The site on this DUF3253 domain-containing protein from Alphaproteobacteria poses a mixed chemical problem. Much of it is loop, with exposed backbone groups and nonpolar side chains lying among lysines and arginines. A binder has to cover the greasy parts without stranding the polar groups beside them. All structures and binding effects described here are computed, and none has been measured.

Target sequence: MSETIEDLVFRLASERGLGKTICPTEAAKAAAEQRGEEDWHGRLSDVRAAAVRLARRGKLAVYRKGKPVDPNNFKGIYRIGLPAPDAADETEPEAEAVITDAERSDGGDD

Starting minibinder, 86 residues: NQQQEDDDDMNFFGALNLDGVPISDVTAEQIRNFSAPSYQDRIAALNSLDDSELTDAILDELDRIYEEMRRLMKARKLARRRQQQQ

Predicted structure:
Amino acid sequence: MSETIEDLVFRLASERGLGKTICPTEAAKAAAEQRGEEDWHGRLSDVRAAAVRLARRGKLAVYRKGKPVDPNNFKGIYRIGLPAPDAADETEPEAEAVITDAERSDGGDD
Amino acid sequence: NQQQEDDDDMNFFGALNLDGVPISDVTAEQIRNFSAPSYQDRIAALNSLDDSELTDAILDELDRIYEEMRRLMKARKLARRRQQQQ
Repeated sequence: MSETIEDLVFRLASERGLGKTICPTEAAKAAAEQRGEEDWHGRLSDVRAAAVRLARRGKLAVYRKGKPVDPNNFKGIYRIGLPAPDAADETEPEAEAVITDAERSDGGDD
Repeated sequence: NQQQEDDDDMNFFGALNLDGVPISDVTAEQIRNFSAPSYQDRIAALNSLDDSELTDAILDELDRIYEEMRRLMKARKLARRRQQQQ
């Protein structure tokens, strides 16, 4: 019926936008509110698990001190955000498909 | 059991590593007064600041609060183990 914590974390980070992050507390408070719970502290572990799961799939990133960290091996204070957009810049924006029809000149000899 | 208590500590803050954390200065009164939610509130107040406001000074304070909480959690774990033996 209600939104999963994983969906909630993804939505909040996406609403914050590229280049910004959210605190896990924001997500924990929202999760508790959606469930009618007065105490959000118990949701901090659920939020962490959701953030790690999302980061393993490449949908979000876990940040410490402004830098993305390995979601499988980090400790301490963290924030959550969209992954850096540089993946598209690093994937070779040049169209290496310049190997066009010019090299098909030797099709079949017969 | 000790492995289960370690898992509970990890649920609050992920993989808390308590090895090598000094606790000789922690008193019984500090353990009795320790509240993990109270420390989480302090952390939340600072960690919820906008990205542009998270200065090095604030990040250092967050580290200090986090390390203090780790010390108290370790001290409480050891005190509970001693109480169980007596």

Each round mutates the template, the best design so far, and is judged against it. Target residues are labelled as such, and all others belong to the binder.

## Round 1: F12Q, N17D, N47L

F12 has no steady partner, and N17 rests on target K75. N47 lies against target C23 and I77 and hydrogen-bonds to the target's Y78 backbone, while its own backbone bonds to target R79. Honestly, the mutant looks like a large step backward in predicted binding. It has no reliable pose. Leucine cannot replace asparagine's side-chain hydrogen bond, but any of the mutations could contribute.

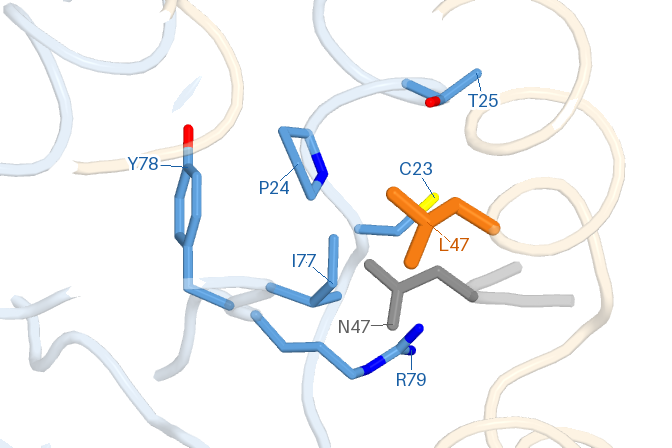
N47L near target C23, I77, Y78 and R79, with the old side chain gray, the new one orange and target residues blue. Throughout, dashed lines are the polar contacts of just the one model drawn; a bond that most other predictions lack is treated as absent in the text.

## Round 2: N47F, D51Y, L54D

N47 bonds to the target's Y78 backbone. D51 hydrogen-bonds to target T21 and forms a salt bridge with target R79, which L54 also touches. With these mutations applied, predicted binding is greatly reduced. The model cannot place the binder confidently, perhaps because bulky rings displace closely fitted polar groups.

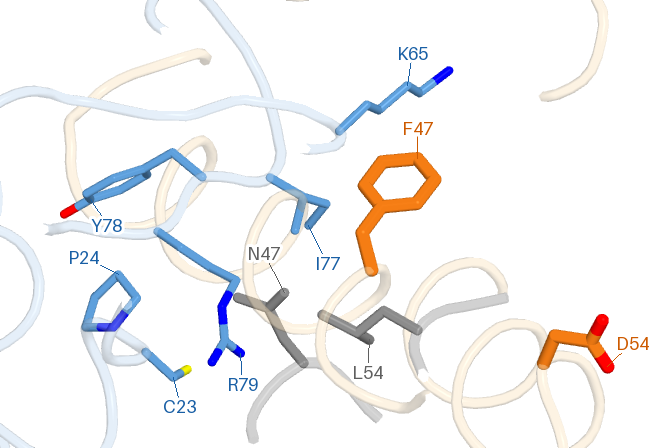
N47F and L54D, overlaid on the earlier pose, near target I77, Y78 and R79.

## Round 3: P37V, A44G, L49F

P37 touches target H41, A44 touches target T25, and the L49 backbone bonds to target R79. These mutations send predicted binding far below the template's. No dependable pose emerges. Glycine may loosen helix 3 as well as removing a packing methyl group, though its effect is not isolated.

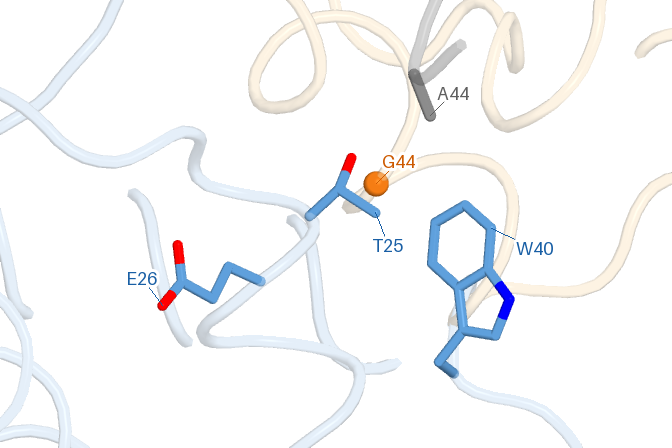
A44G, overlaid on the earlier pose, near target T25, E26 and W40.

## Round 4: N47I

N47, the partner of the target's Y78 backbone, now changes alone. The computed verdict is destabilizing for binding. The pose is uncertain, but a likely reason is that isoleucine offers a branched hydrocarbon where the target backbone needs a hydrogen-bonding partner.

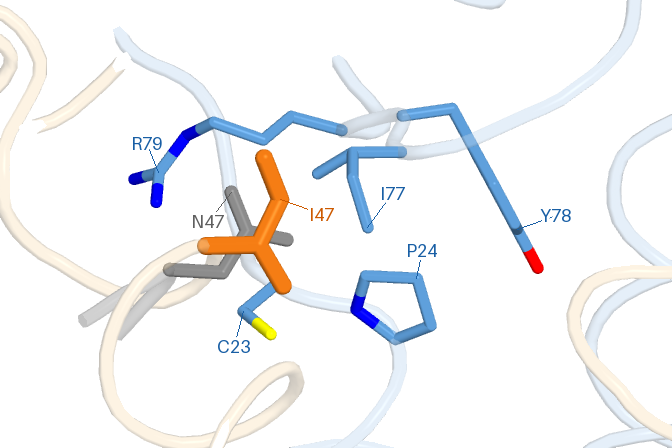
N47I, overlaid on the earlier pose, near target C23, I77 and Y78.

## Round 5: N17W, I43Y, S48V

N17 touches target K75, I43 sits on target I77, and S48 grazes target C23, T25 and R79. In the prediction, this mutant looks like a major setback. It lacks a trustworthy pose. Every replacement is larger, so crowding is plausible. The starting design remains the template.

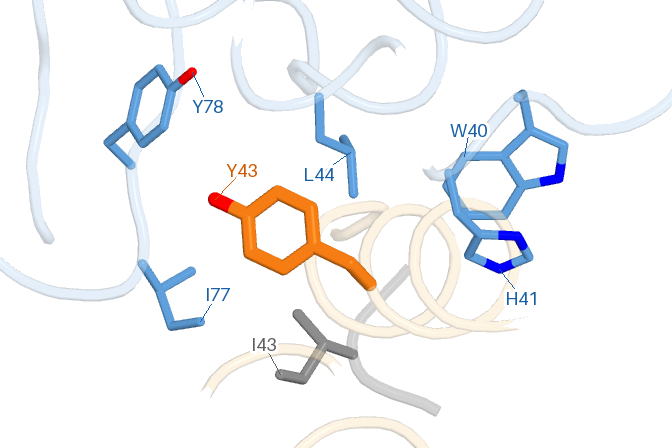
I43Y, overlaid on the earlier pose, near target L44, I77 and Y78.

## Round 6: L59W

L59, in helix 4, leans on target K65. With L59W applied, binding is predicted to be enhanced. The pose shifts, and W59 spreads across target R64, K65, I77 and R79. A broad indole ring probably suits this patch because it can lie against both isoleucine and the long stems of basic side chains. This variant becomes the template.

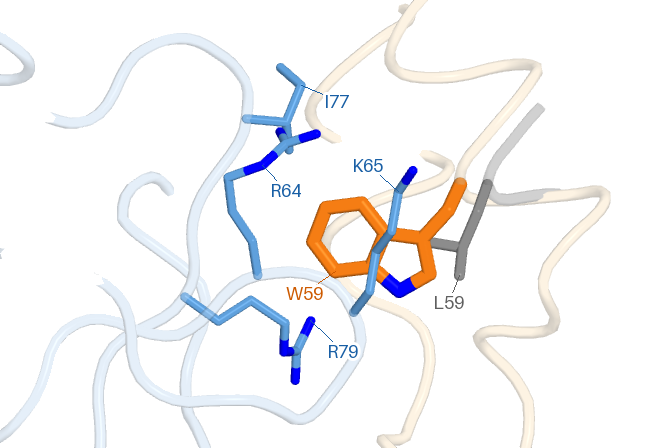
L59W beside target R64, K65, I77 and R79.

## Round 7: D63T

In the new template, D63 of helix 4 forms a salt bridge with target R64. D63T on the binder brings computed binding down. T63 finds no lasting partner, and W59 loses target R79, although F12 and F13 gain contacts elsewhere. The negative charge seems to matter beside this basic loop, and D63 stays.

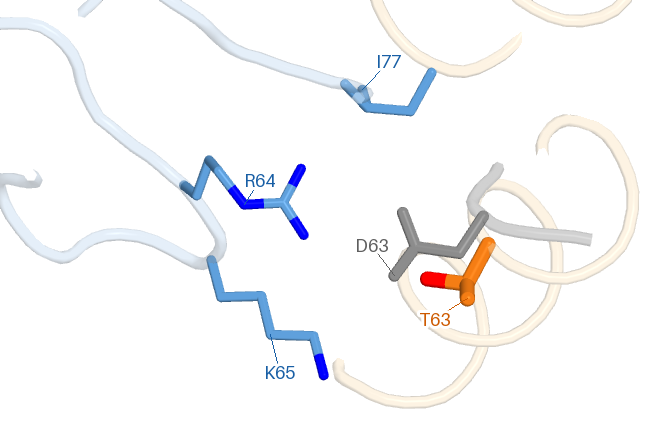
D63T beside target R64, K65 and I77.

## Round 8: F12A, P37R, R70V

F12 in helix 1 only brushes target H41, P37 in helix 3 rests against it, and R70 has no steady partner. The predicted verdict is stabilizing for binding. A12 settles on target L44, while R37 keeps the contact with target H41 and adds a salt bridge to target D39. V70 stays unengaged. A closer fit and the charge pair may both help, but their shares are unknown. All three mutations enter the template.

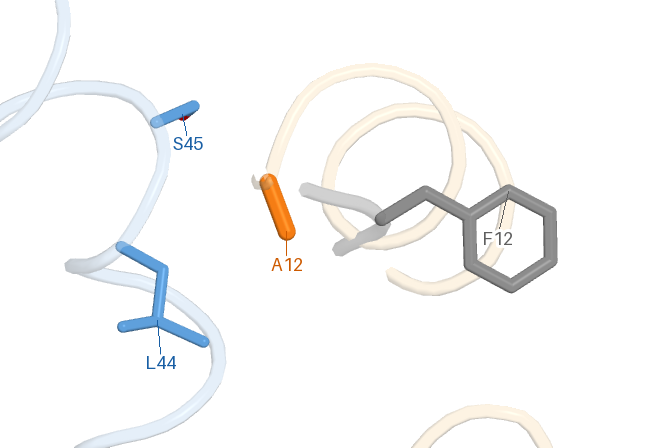
F12A near target L44 and S45, with the old binder overlaid on the new pose.

## Round 9: A12H, L49E, W59K

A12 touches target L44, the L49 backbone bonds to target R79, and W59 covers the basic patch around target I77. This mutant looks like a step backward in modelled binding. H12 and E49 merely skim the target, and K59 retains only target K65. N47 also loses packing, despite new polar contacts from it and D60. The reduced packing plausibly outweighs those gains.

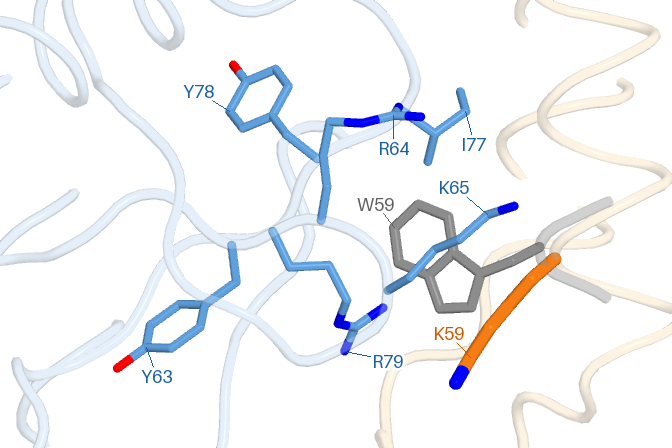
W59K beside target R64, K65, I77 and R79.

## Round 10: D51T, L62T, Y66W

D51 links target T21 and R79, L62 touches target I77, and Y66 covers target G76 and I77. With these mutations applied, expected binding falls sharply. No pose is reliable. Losing the charge at 51 and nonpolar surface at 62 could both contribute, as could the larger ring at 66.

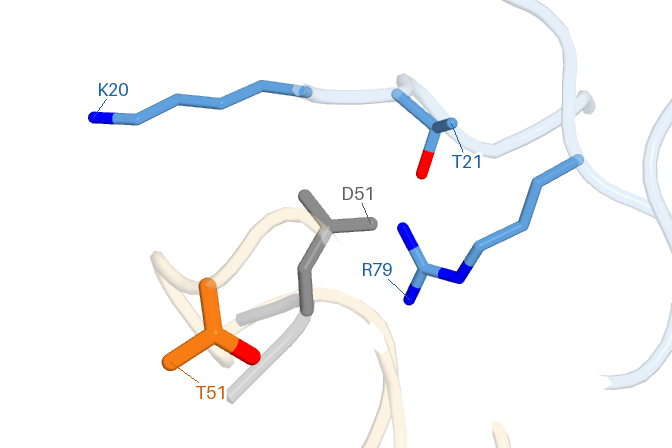
D51T beside target K20, T21 and R79.

## Round 11: A12T, D41E, D60G

A12 rests on target L44, D41 hydrogen-bonds to target H41, and D60 grazes target K65. These changes put predicted binding below the template's. T12 makes only glancing contact, E41 touches target H41 without the hydrogen bond, and G60 has no partner. Even modest extra bulk at 12 or 41 may spoil the local geometry.

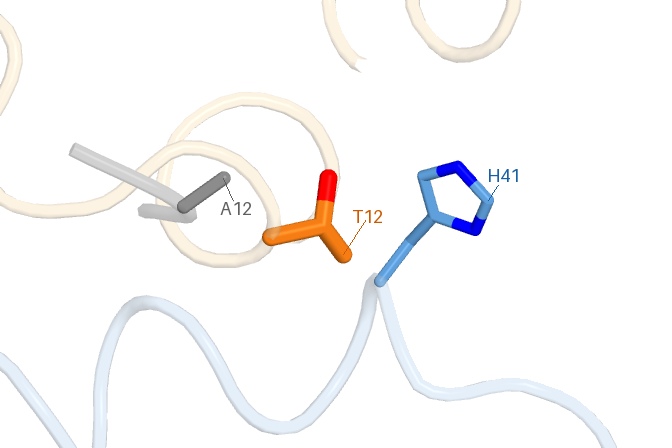
A12T near target H41, with the old binder overlaid on the new pose.

## Round 12: E5Q, A12F, N47L

E5 has no steady contact, A12 meets target L44, and N47 bonds to the target's Y78 backbone. The computed verdict is unfavorable for binding. In a shifted pose, F12 just reaches target R48. L47 nestles against target C23, P24, I77 and R79 and keeps its backbone bond, but the bond to target Y78 is gone. D63 also loses a salt bridge to target K65. New packing, here and elsewhere, apparently cannot repay these losses.

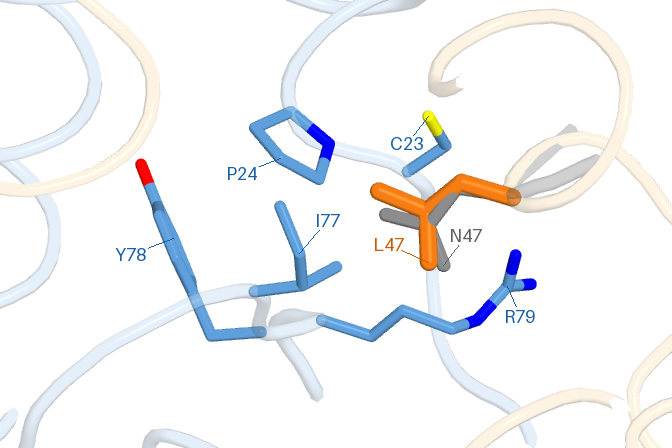
N47L beside target C23, P24, I77, Y78 and R79.

## Round 13: A12W, W59Y, D63M

A12 sits on target L44, W59 spans the basic patch, and D63 pairs with target R64 and K65. Honestly, the prediction looks like a long step backward. Without a credible pose, one can only suspect excess bulk at 12, the smaller ring at 59 or the missing charge at 63.

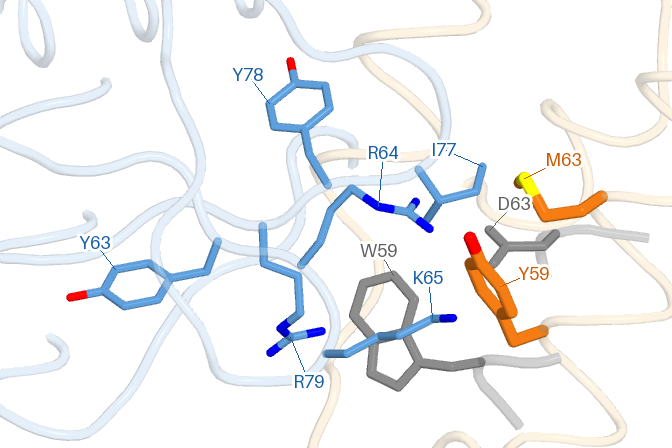
W59Y and D63M, overlaid on the earlier pose, near target R64, K65 and R79.

## Round 14: N11D, G14D, Q40I

N11 brushes target S45 and R48, G14 brushes target R48, and Q40 lies on target H41 and L44. With these mutations applied, predicted binding is roughly maintained. I40 meets target W40 and H41, and F13 picks up target L44. Neither aspartate forms a salt bridge, which may be why the added charge brings no evident benefit. The template is unchanged.

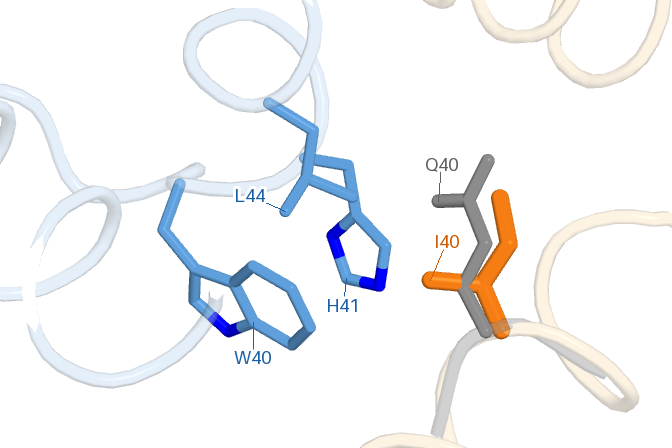
Q40I beside target W40, H41 and L44.

## Round 15: F13L, R37K, L62P

F13 and L62 both touch target I77, the F13 backbone bonds to target R48, and R37 pairs with target D39. These mutations drive computed binding far down. The binder's placement is unresolved. Proline, which lacks a backbone NH, may disrupt helix 4, though the other changes cannot be cleared.

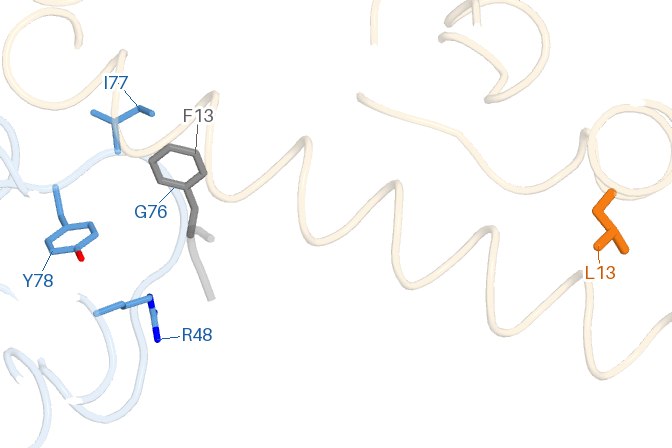
F13L, overlaid on the earlier pose, near target R48, G76 and I77.

## Round 16: D9L, F13Y, Q40V

D9 has no steady partner, F13 contacts target R48 and I77, and Q40 touches target H41 and L44. The predicted verdict is stabilizing for binding. Y13 lies against target G76 and I77 and bonds backbone to backbone with that glycine, a link that does not use its new hydroxyl. V40 meets target W40 and H41, L9 grazes target H41 and L44, and R37 gains a hydrogen bond to target H41. Better seating of helices 1 and 3 is a plausible joint effect. All three mutations are kept.

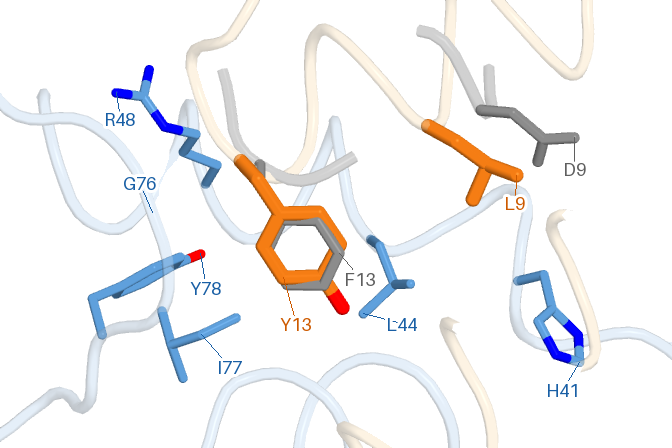
F13Y and D9L near target H41, L44, G76 and I77.

## What the target asks of a binder

The best design overall carries D9L, F12A, F13Y, P37R, Q40V, L59W and R70V, and is predicted to bind far better than the start.

Final sequence: NQQQEDDDLMNAYGALNLDGVPISDVTAEQIRNFSARSYVDRIAALNSLDDSELTDAIWDELDRIYEEMVRLMKARKLARRRQQQQ

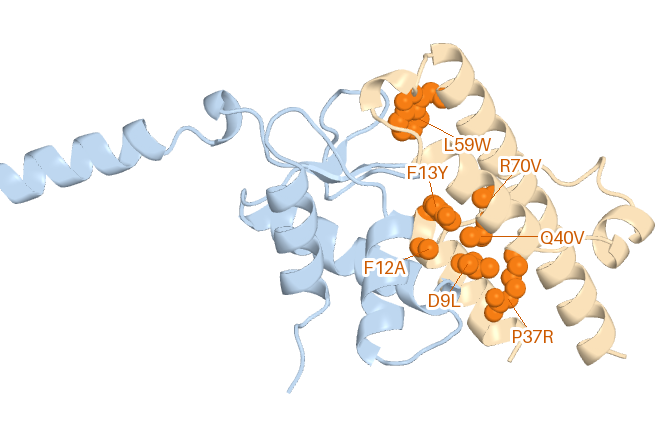
The final complex, with the target pale blue, the binder pale orange and side chains that differ from the start as orange spheres.

The predictions favor nonpolar cover for target I77, supplied by Y13, I43, W59, L62 and Y66, with the clearest evidence for tryptophan at 59. Around it they favor matched polar groups: asparagine at 47 for the target's Y78 backbone and aspartate at 63 for target R64 and K65, each supported by a single mutation.

Combined mutations give weaker support for aspartate at 51 facing target T21 and R79, aspartate at 41 facing target H41, arginine at 37 facing target D39, a small alanine at 12 against target L44, and a compact nonpolar residue at 40.

The predictions disfavor trading the polar anchors for hydrophobic side chains, and more tentatively disfavor bulk at 12, lysine at 59, and new glycines or prolines within the contact helices.